Scientist: The target is a DUF4826 domain-containing protein from Caulobacteraceae: MTDQDEEAWCDARRSEVVEYLDRASLHHGEIGEWPAWHIAPYVSLWAIESVIAPGSVGWWALCGDLPTDYCAANDCRSPREAVAKIARTWLKSVAETAPDDTTLQGLGLDASLGPMLTSRANALLDWERDPAIWAEDR

The starting nanobody, numbered sequentially, is: QVKLEESGGGLVQAGGSLRLSCAASGRTRRINRMGWFRQTPGKERELVAAIRWRRDSTHYADSVKGRFTISRDNAKSTVYLQMNSLKPEDTAVYYCAAFSLDYGQDYWGPGTQVTVSS

Predicted complex (target, then binder):
Amino acid sequence: MTDQDEEAWCDARRSEVVEYLDRASLHHGEIGEWPAWHIAPYVSLWAIESVIAPGSVGWWALCGDLPTDYCAANDCRSPREAVAKIARTWLKSVAETAPDDTTLQGLGLDASLGPMLTSRANALLDWERDPAIWAEDR
Amino acid sequence: QVKLEESGGGLVQAGGSLRLSCAASGRTRRINRMGWFRQTPGKERELVAAIRWRRDSTHYADSVKGRFTISRDNAKSTVYLQMNSLKPEDTAVYYCAAFSLDYGQDYWGPGTQVTVSS
């Protein structure tokens, strides 16, 4: 992927995060200008500024070839922790959801998409477990 | 890590102009904002002007509005401060700064002296 392709991909993901947070009516400060962590074209994670503590990350938002979601920074002090937290939450949700349950609709998903959500969560955990993914400058 | 290097400071007569430059190097993609601060001995560092790195949004201290202009050149990873109609009160060390939200970290240059004589 060229530098131009990567920039375009990241810009598009940022726009999706902006739209997602607007729909969620989340009261937040700035959104990071570049992903805190990403693997184009699959996944990006974005720092979202706290209103109560300006300059501090209040949330981490995940976006890419997967459902958009977020977690509170209180529970996730780093991009790596955020990725793991979101992935584990998805696995728990799928495991606890019967096919006719509407729990996955909170993620904007049809219940029949549980296998896709499981596949994406497992990919996130594979990346989270790989030390090379989280090496400095990467 | 981001490194910042200022240039363009010096001595100028009141009413004159100077242009400061700040070149950023390293991992500049993570920068949310860049700006200029100034400090005189015995006083706290004060914000002069700021610009969002990937957006054309600027902010100025009231004391410099209409006289100073901040701009950026992303191709050169450089931020500029055009200082016109300089006053002796503008005499200070001017520092370039960058802020990255995801690390909650400020990066600072070593500073450049601006001296405005009457």

Colleague: Every structure and binding effect here is computed, not measured.

Scientist: What does R29N+R30N do in the binder's CDR1? R29 forms salt bridges with target D3 and E6 and rests on W34, while R30 hydrogen-bonds to the target's A36 backbone.

Colleague: Predicted affinity is far lower, and no reliable pose emerges. Short, neutral asparagines cannot form salt bridges, which may explain it.

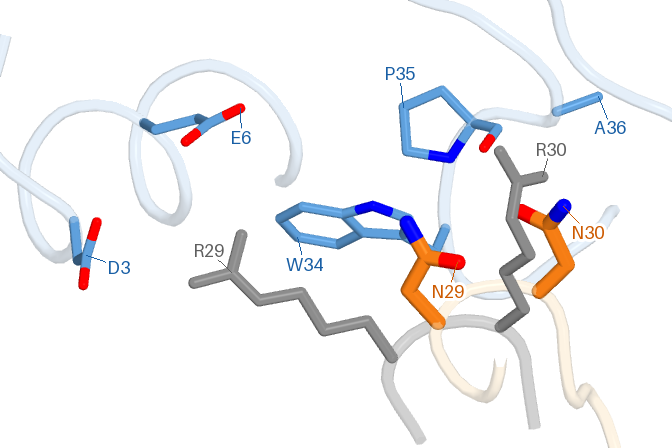
R29N+R30N near target D3, E6, W34 and A36, with old side chains gray, new ones orange and target residues blue. These views use one predicted model apiece and draw its polar contacts as dashes; the discussion ignores those that don't recur across predictions.

Scientist: And R29G+I31L? Binder I31, also in CDR1, only grazes target E33.

Colleague: This design badly underperforms the parent sequence in silico, and its placement is uncertain. Losing R29's side chain seems likelier to matter than the mild leucine swap.

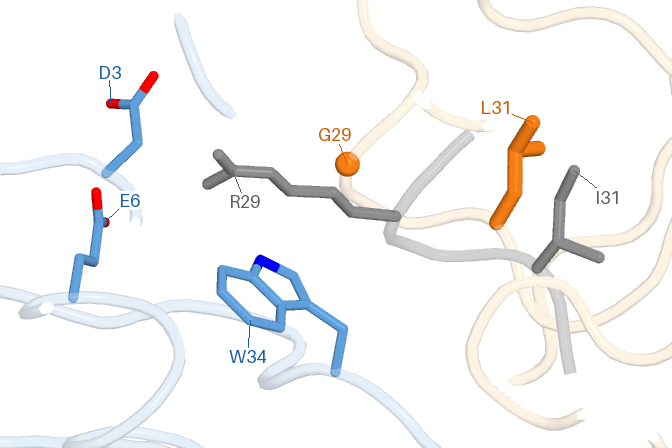
R29G+I31L near target D3, E6 and W34.

Scientist: What about R30I alone, at the arginine bonded to target A36?

Colleague: Predicted affinity is essentially unchanged, so the parent sequence stays. Isoleucine lies against target W34, perhaps offsetting the lost hydrogen bond.

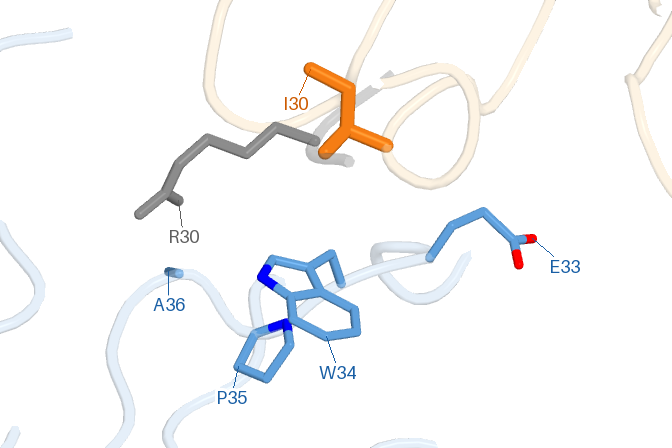
R30I near target W34 and A36.

Scientist: How does R29K+L101F fare? R29 holds those salt bridges, and L101 in CDR3 contacts target A47, E49 and V57.

Colleague: It performs about equally in silico and isn't kept. Lysine retains the charge and the target W34 contact without the bridges, while phenylalanine spreads toward target E30, I48 and G55. A loss and a gain may cancel.

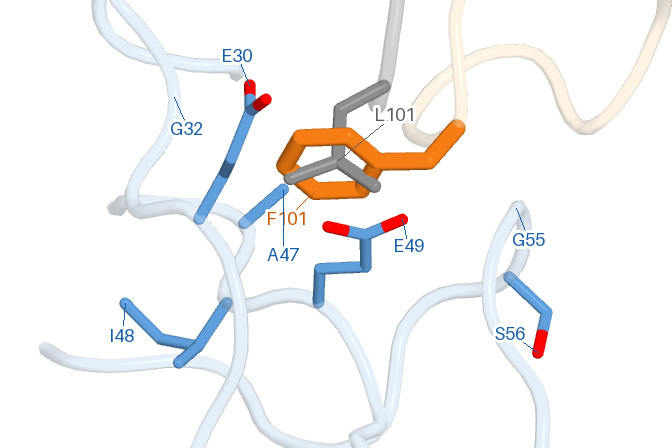
L101F near target E30, A47, E49 and G55.

Scientist: Then R29N+R54L? R54, in CDR2, leans on target E33.

Colleague: Predicted affinity decreases, with no dependable pose. Removing two positive charges probably suits this acidic surface poorly.

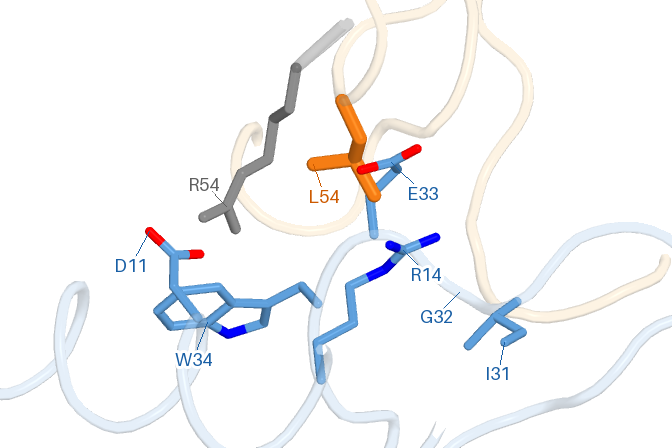
R54L overlaid on the parent sequence's pose, near target R14 and E33.

Scientist: And G104R, where the CDR3 glycine just brushes target G55?

Colleague: Predicted affinity holds steady, and the change isn't kept. The arginine only skims target G55 and S56, apparently finding no charged partner. Target E33's salt bridge switches from binder R55 to R54.

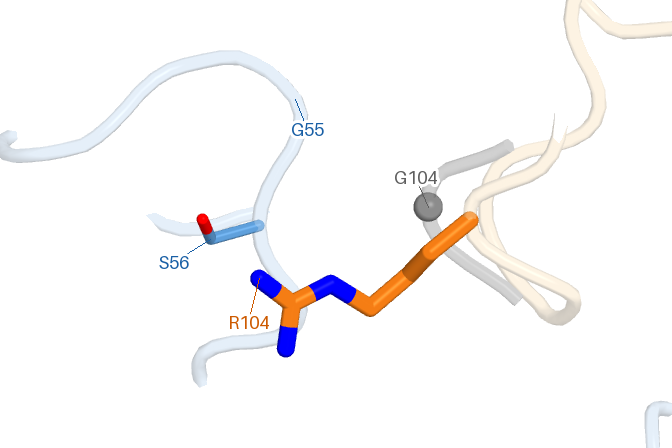
G104R near target G55 and S56.

Scientist: What about I31Q+R54L, changing two residues beside target E33?

Colleague: It is expected to be a much weaker binder, with no trustworthy pose. Lost charge could be responsible, or glutamine could unsettle CDR1.

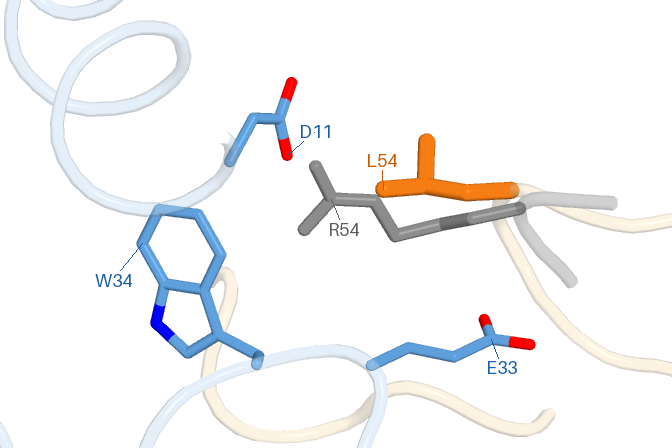
R54L near target D11, E33 and W34.

Scientist: And L101Q, at the leucine against target A47, E49 and V57?

Colleague: Predicted affinity decreases sharply, and the pose is unresolved. A polar amide likely suits this partly hydrophobic patch poorly.

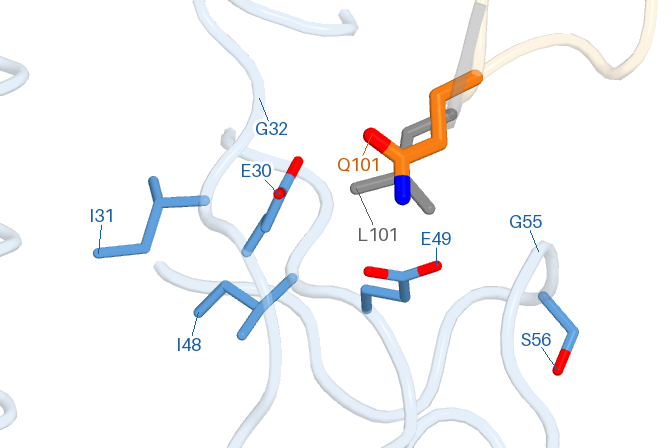
L101Q near target I48, E49 and G55.

Scientist: How about R29T+L101T, replacing the salt-bridging arginine and that same leucine?

Colleague: It underperforms severely in silico, without a credible pose. Small, polar threonine plausibly supplies neither the charge at 29 nor the nonpolar bulk at 101.

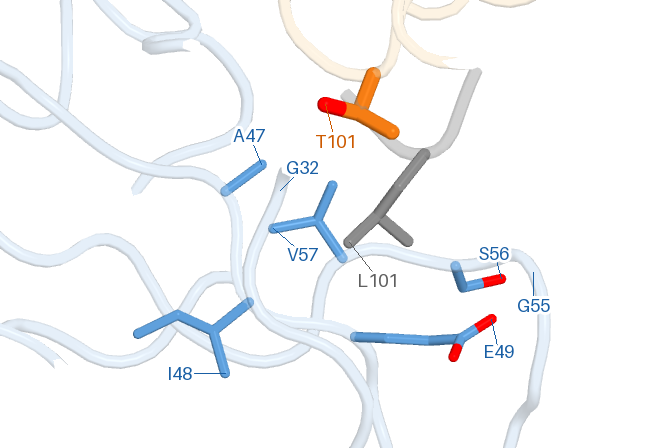
L101T near target A47, E49 and V57.

Scientist: And L101I, at that same patch?

Colleague: Predicted affinity increases, making this the parent sequence. Isoleucine keeps target A47 and E49, leaves V57, and reaches E30 and I31. It stays hydrophobic, and its branching may fit better.

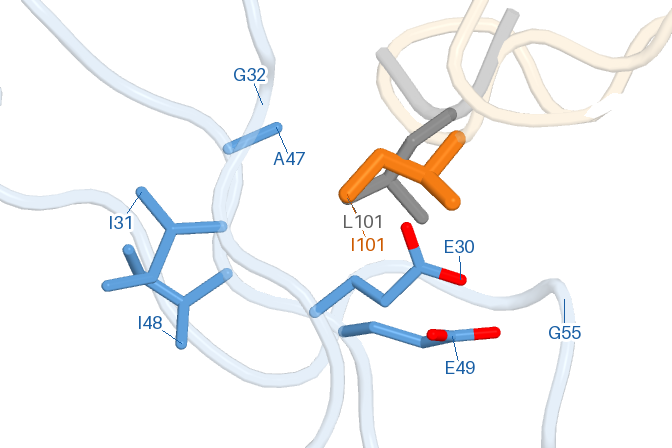
L101I near target E30, I31, A47 and E49.

Scientist: What does R52F+Y103F do? R52 in CDR2 now forms a salt bridge with target E30, while Y103 in CDR3 has no lasting contact.

Colleague: Predicted affinity is much lower, and no clear pose remains. Losing the bridge is the likelier cause, though neither change appears alone.

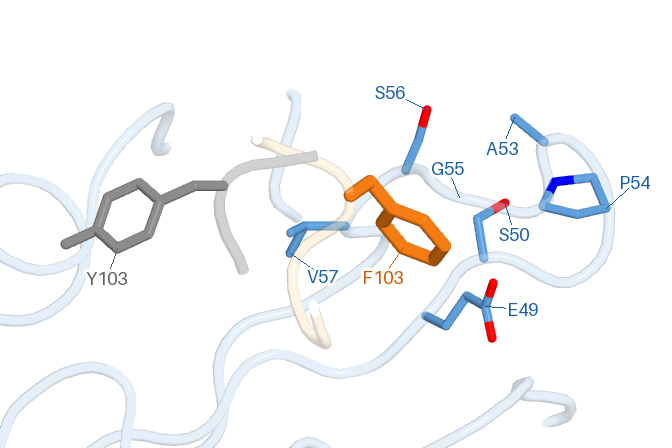
Y103F overlaid on the parent sequence's pose, near target E49, G55 and V57.

Scientist: And R29Y+F99L? R29 now pairs with target E7 and touches W34, and F99 in CDR3 sits against target G55.

Colleague: This is expected to be a far weaker binder, with its placement in doubt. Tyrosine lacks the charge, and leucine lacks a flat ring to lay against glycine. Either could matter.

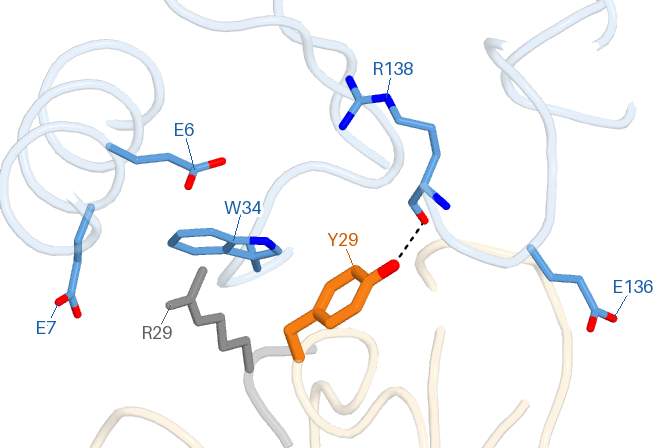
R29Y near target E6, E7 and W34.

Scientist: What about R30F? R30 contacts target W34 and hydrogen-bonds to A36.

Colleague: It underperforms heavily in silico and has no reliable pose. Isoleucine is tolerated here in the starting sequence, so ring shape may matter more than lost charge.

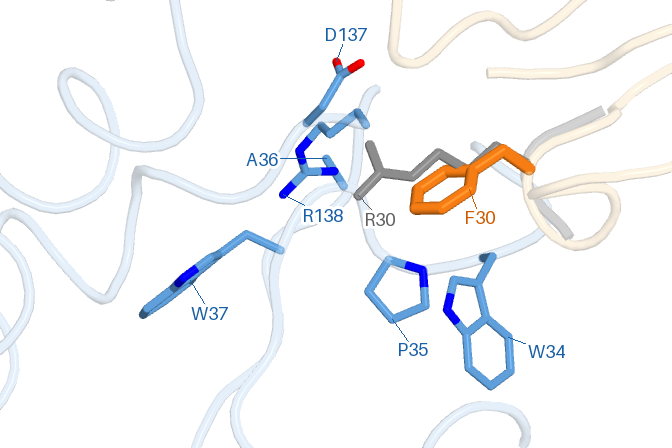
R30F near target W34, A36 and W37.

Scientist: And R30Y, at the same contacts?

Colleague: Predicted affinity again decreases steeply, leaving the pose uncertain. The hydroxyl offers no rescue, consistent with a rigid ring fitting poorly.

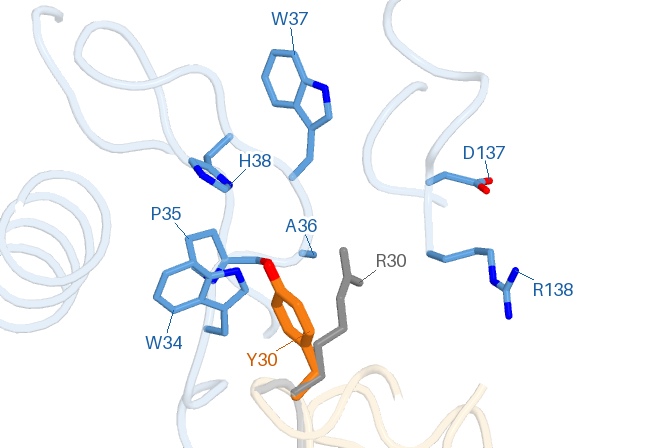
R30Y overlaid on the parent sequence's pose, near target W34 and A36.

Scientist: How does F99Y+D102A fare in CDR3? F99 rests on target G55, and D102 on target A36.

Colleague: It outperforms in silico and becomes the parent sequence. Y99 hydrogen-bonds to the target's G55 backbone, A102 lightly touches target W34 through A36, and binder R29 gains a salt bridge with target D11. The new bond and the removal of an acid facing an acidic target could both contribute.

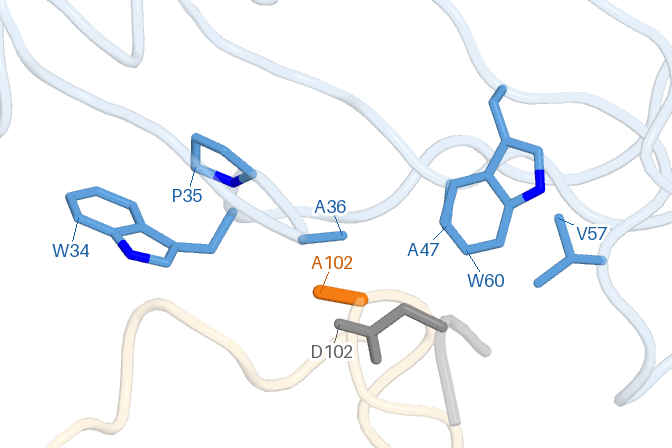
D102A near target W34, A36 and A47.

Scientist: And S100R? That CDR3 serine makes no consistent contact.

Colleague: Predicted affinity is far lower. The arginine hardly reaches target A36, and the pose shifts. Binder R29 trades target D11 for E6, and binder N32 loses its hydrogen bond to target I31. The added bulk may displace the loops.

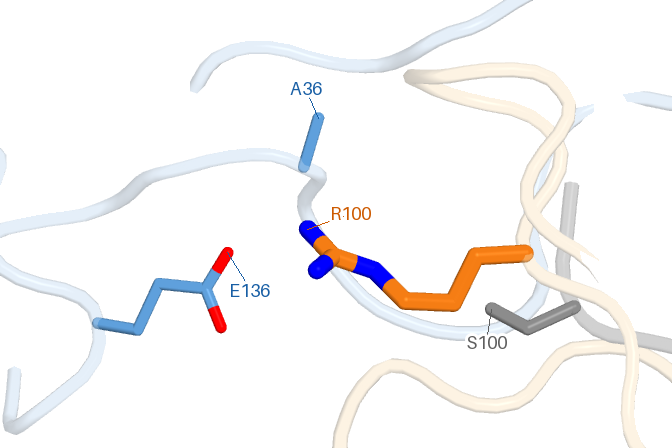
S100R near target A36 and E136.

Scientist: What about N32D? This CDR1 asparagine hydrogen-bonds to target E30 and the backbones of I31 and E33.

Colleague: It is expected to be a weaker binder. Of those bonds only the one to E33 survives, and in the shifted pose binder R29 leaves target E7 and D11 for E6. Aspartate lacks the amide's hydrogen-bond donor and is probably repelled by the nearby glutamates.

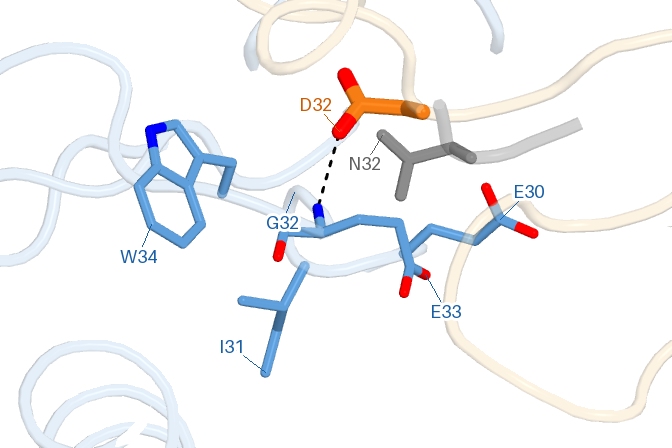
N32D near target E30, I31 and E33.

Scientist: And R30I+G104E? R30 now touches just target W34, and G104 has no stable contact.

Colleague: Predicted affinity is higher, and both changes are kept. I30 stays on target W34, E104 meets target V57, and binder Y99 settles against target G55. R30I alone is neutral in the starting sequence, hinting that E104 helps, but the background differs, so the credit is uncertain.

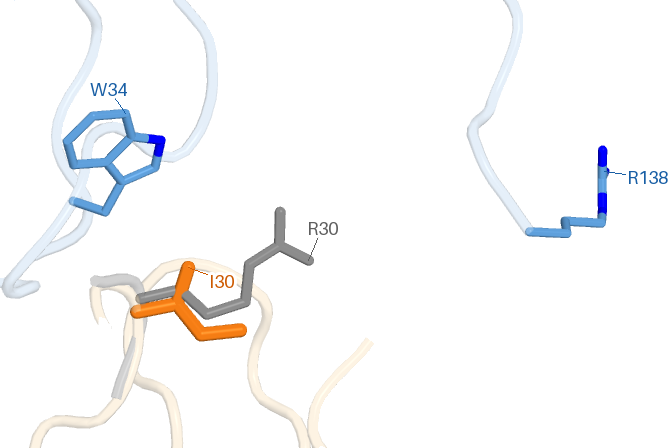
R30I near target W34 and R138.

Scientist: Which design is best overall?

Colleague: That one, carrying R30I+F99Y+L101I+D102A+G104E. Its modelled interface is confident, and its predicted affinity is far higher than the starting nanobody's: QVKLEESGGGLVQAGGSLRLSCAASGRTRIINRMGWFRQTPGKERELVAAIRWRRDSTHYADSVKGRFTISRDNAKSTVYLQMNSLKPEDTAVYYCAAYSIAYEQDYWGPGTQVTVSS

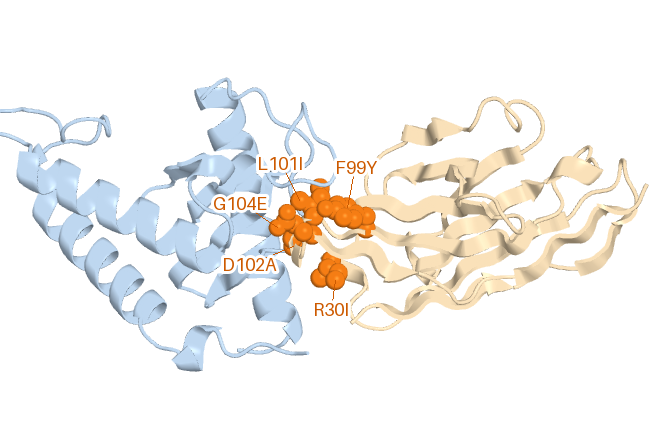
The whole final complex, with the target pale blue, the binder pale orange and changed side chains as orange spheres.

Scientist: So what does this target want from a binder?

Colleague: The predictions favor positive charges facing its acids: binder R29 with target D11, R33 with E30 and E49, R52 with E30, and R54 with E33, despite target R14 nearby. Every design lacking a positive charge at 29 underperforms in silico, though each also carries a second change. Binder position 32 needs a neutral amide to hydrogen-bond with the target's E30 to E33 loop.

They also favor a hydrophobic residue at binder 101, preferably isoleucine, against target A47 and E49, and isoleucine or arginine at 30 against target W34. Tyrosine at 99 on target G55, alanine at 102 and glutamate at 104 beside target V57 have support only in combination. They disfavor aromatic rings at 30, aspartate at 32, arginine at 100 and polar side chains at 101.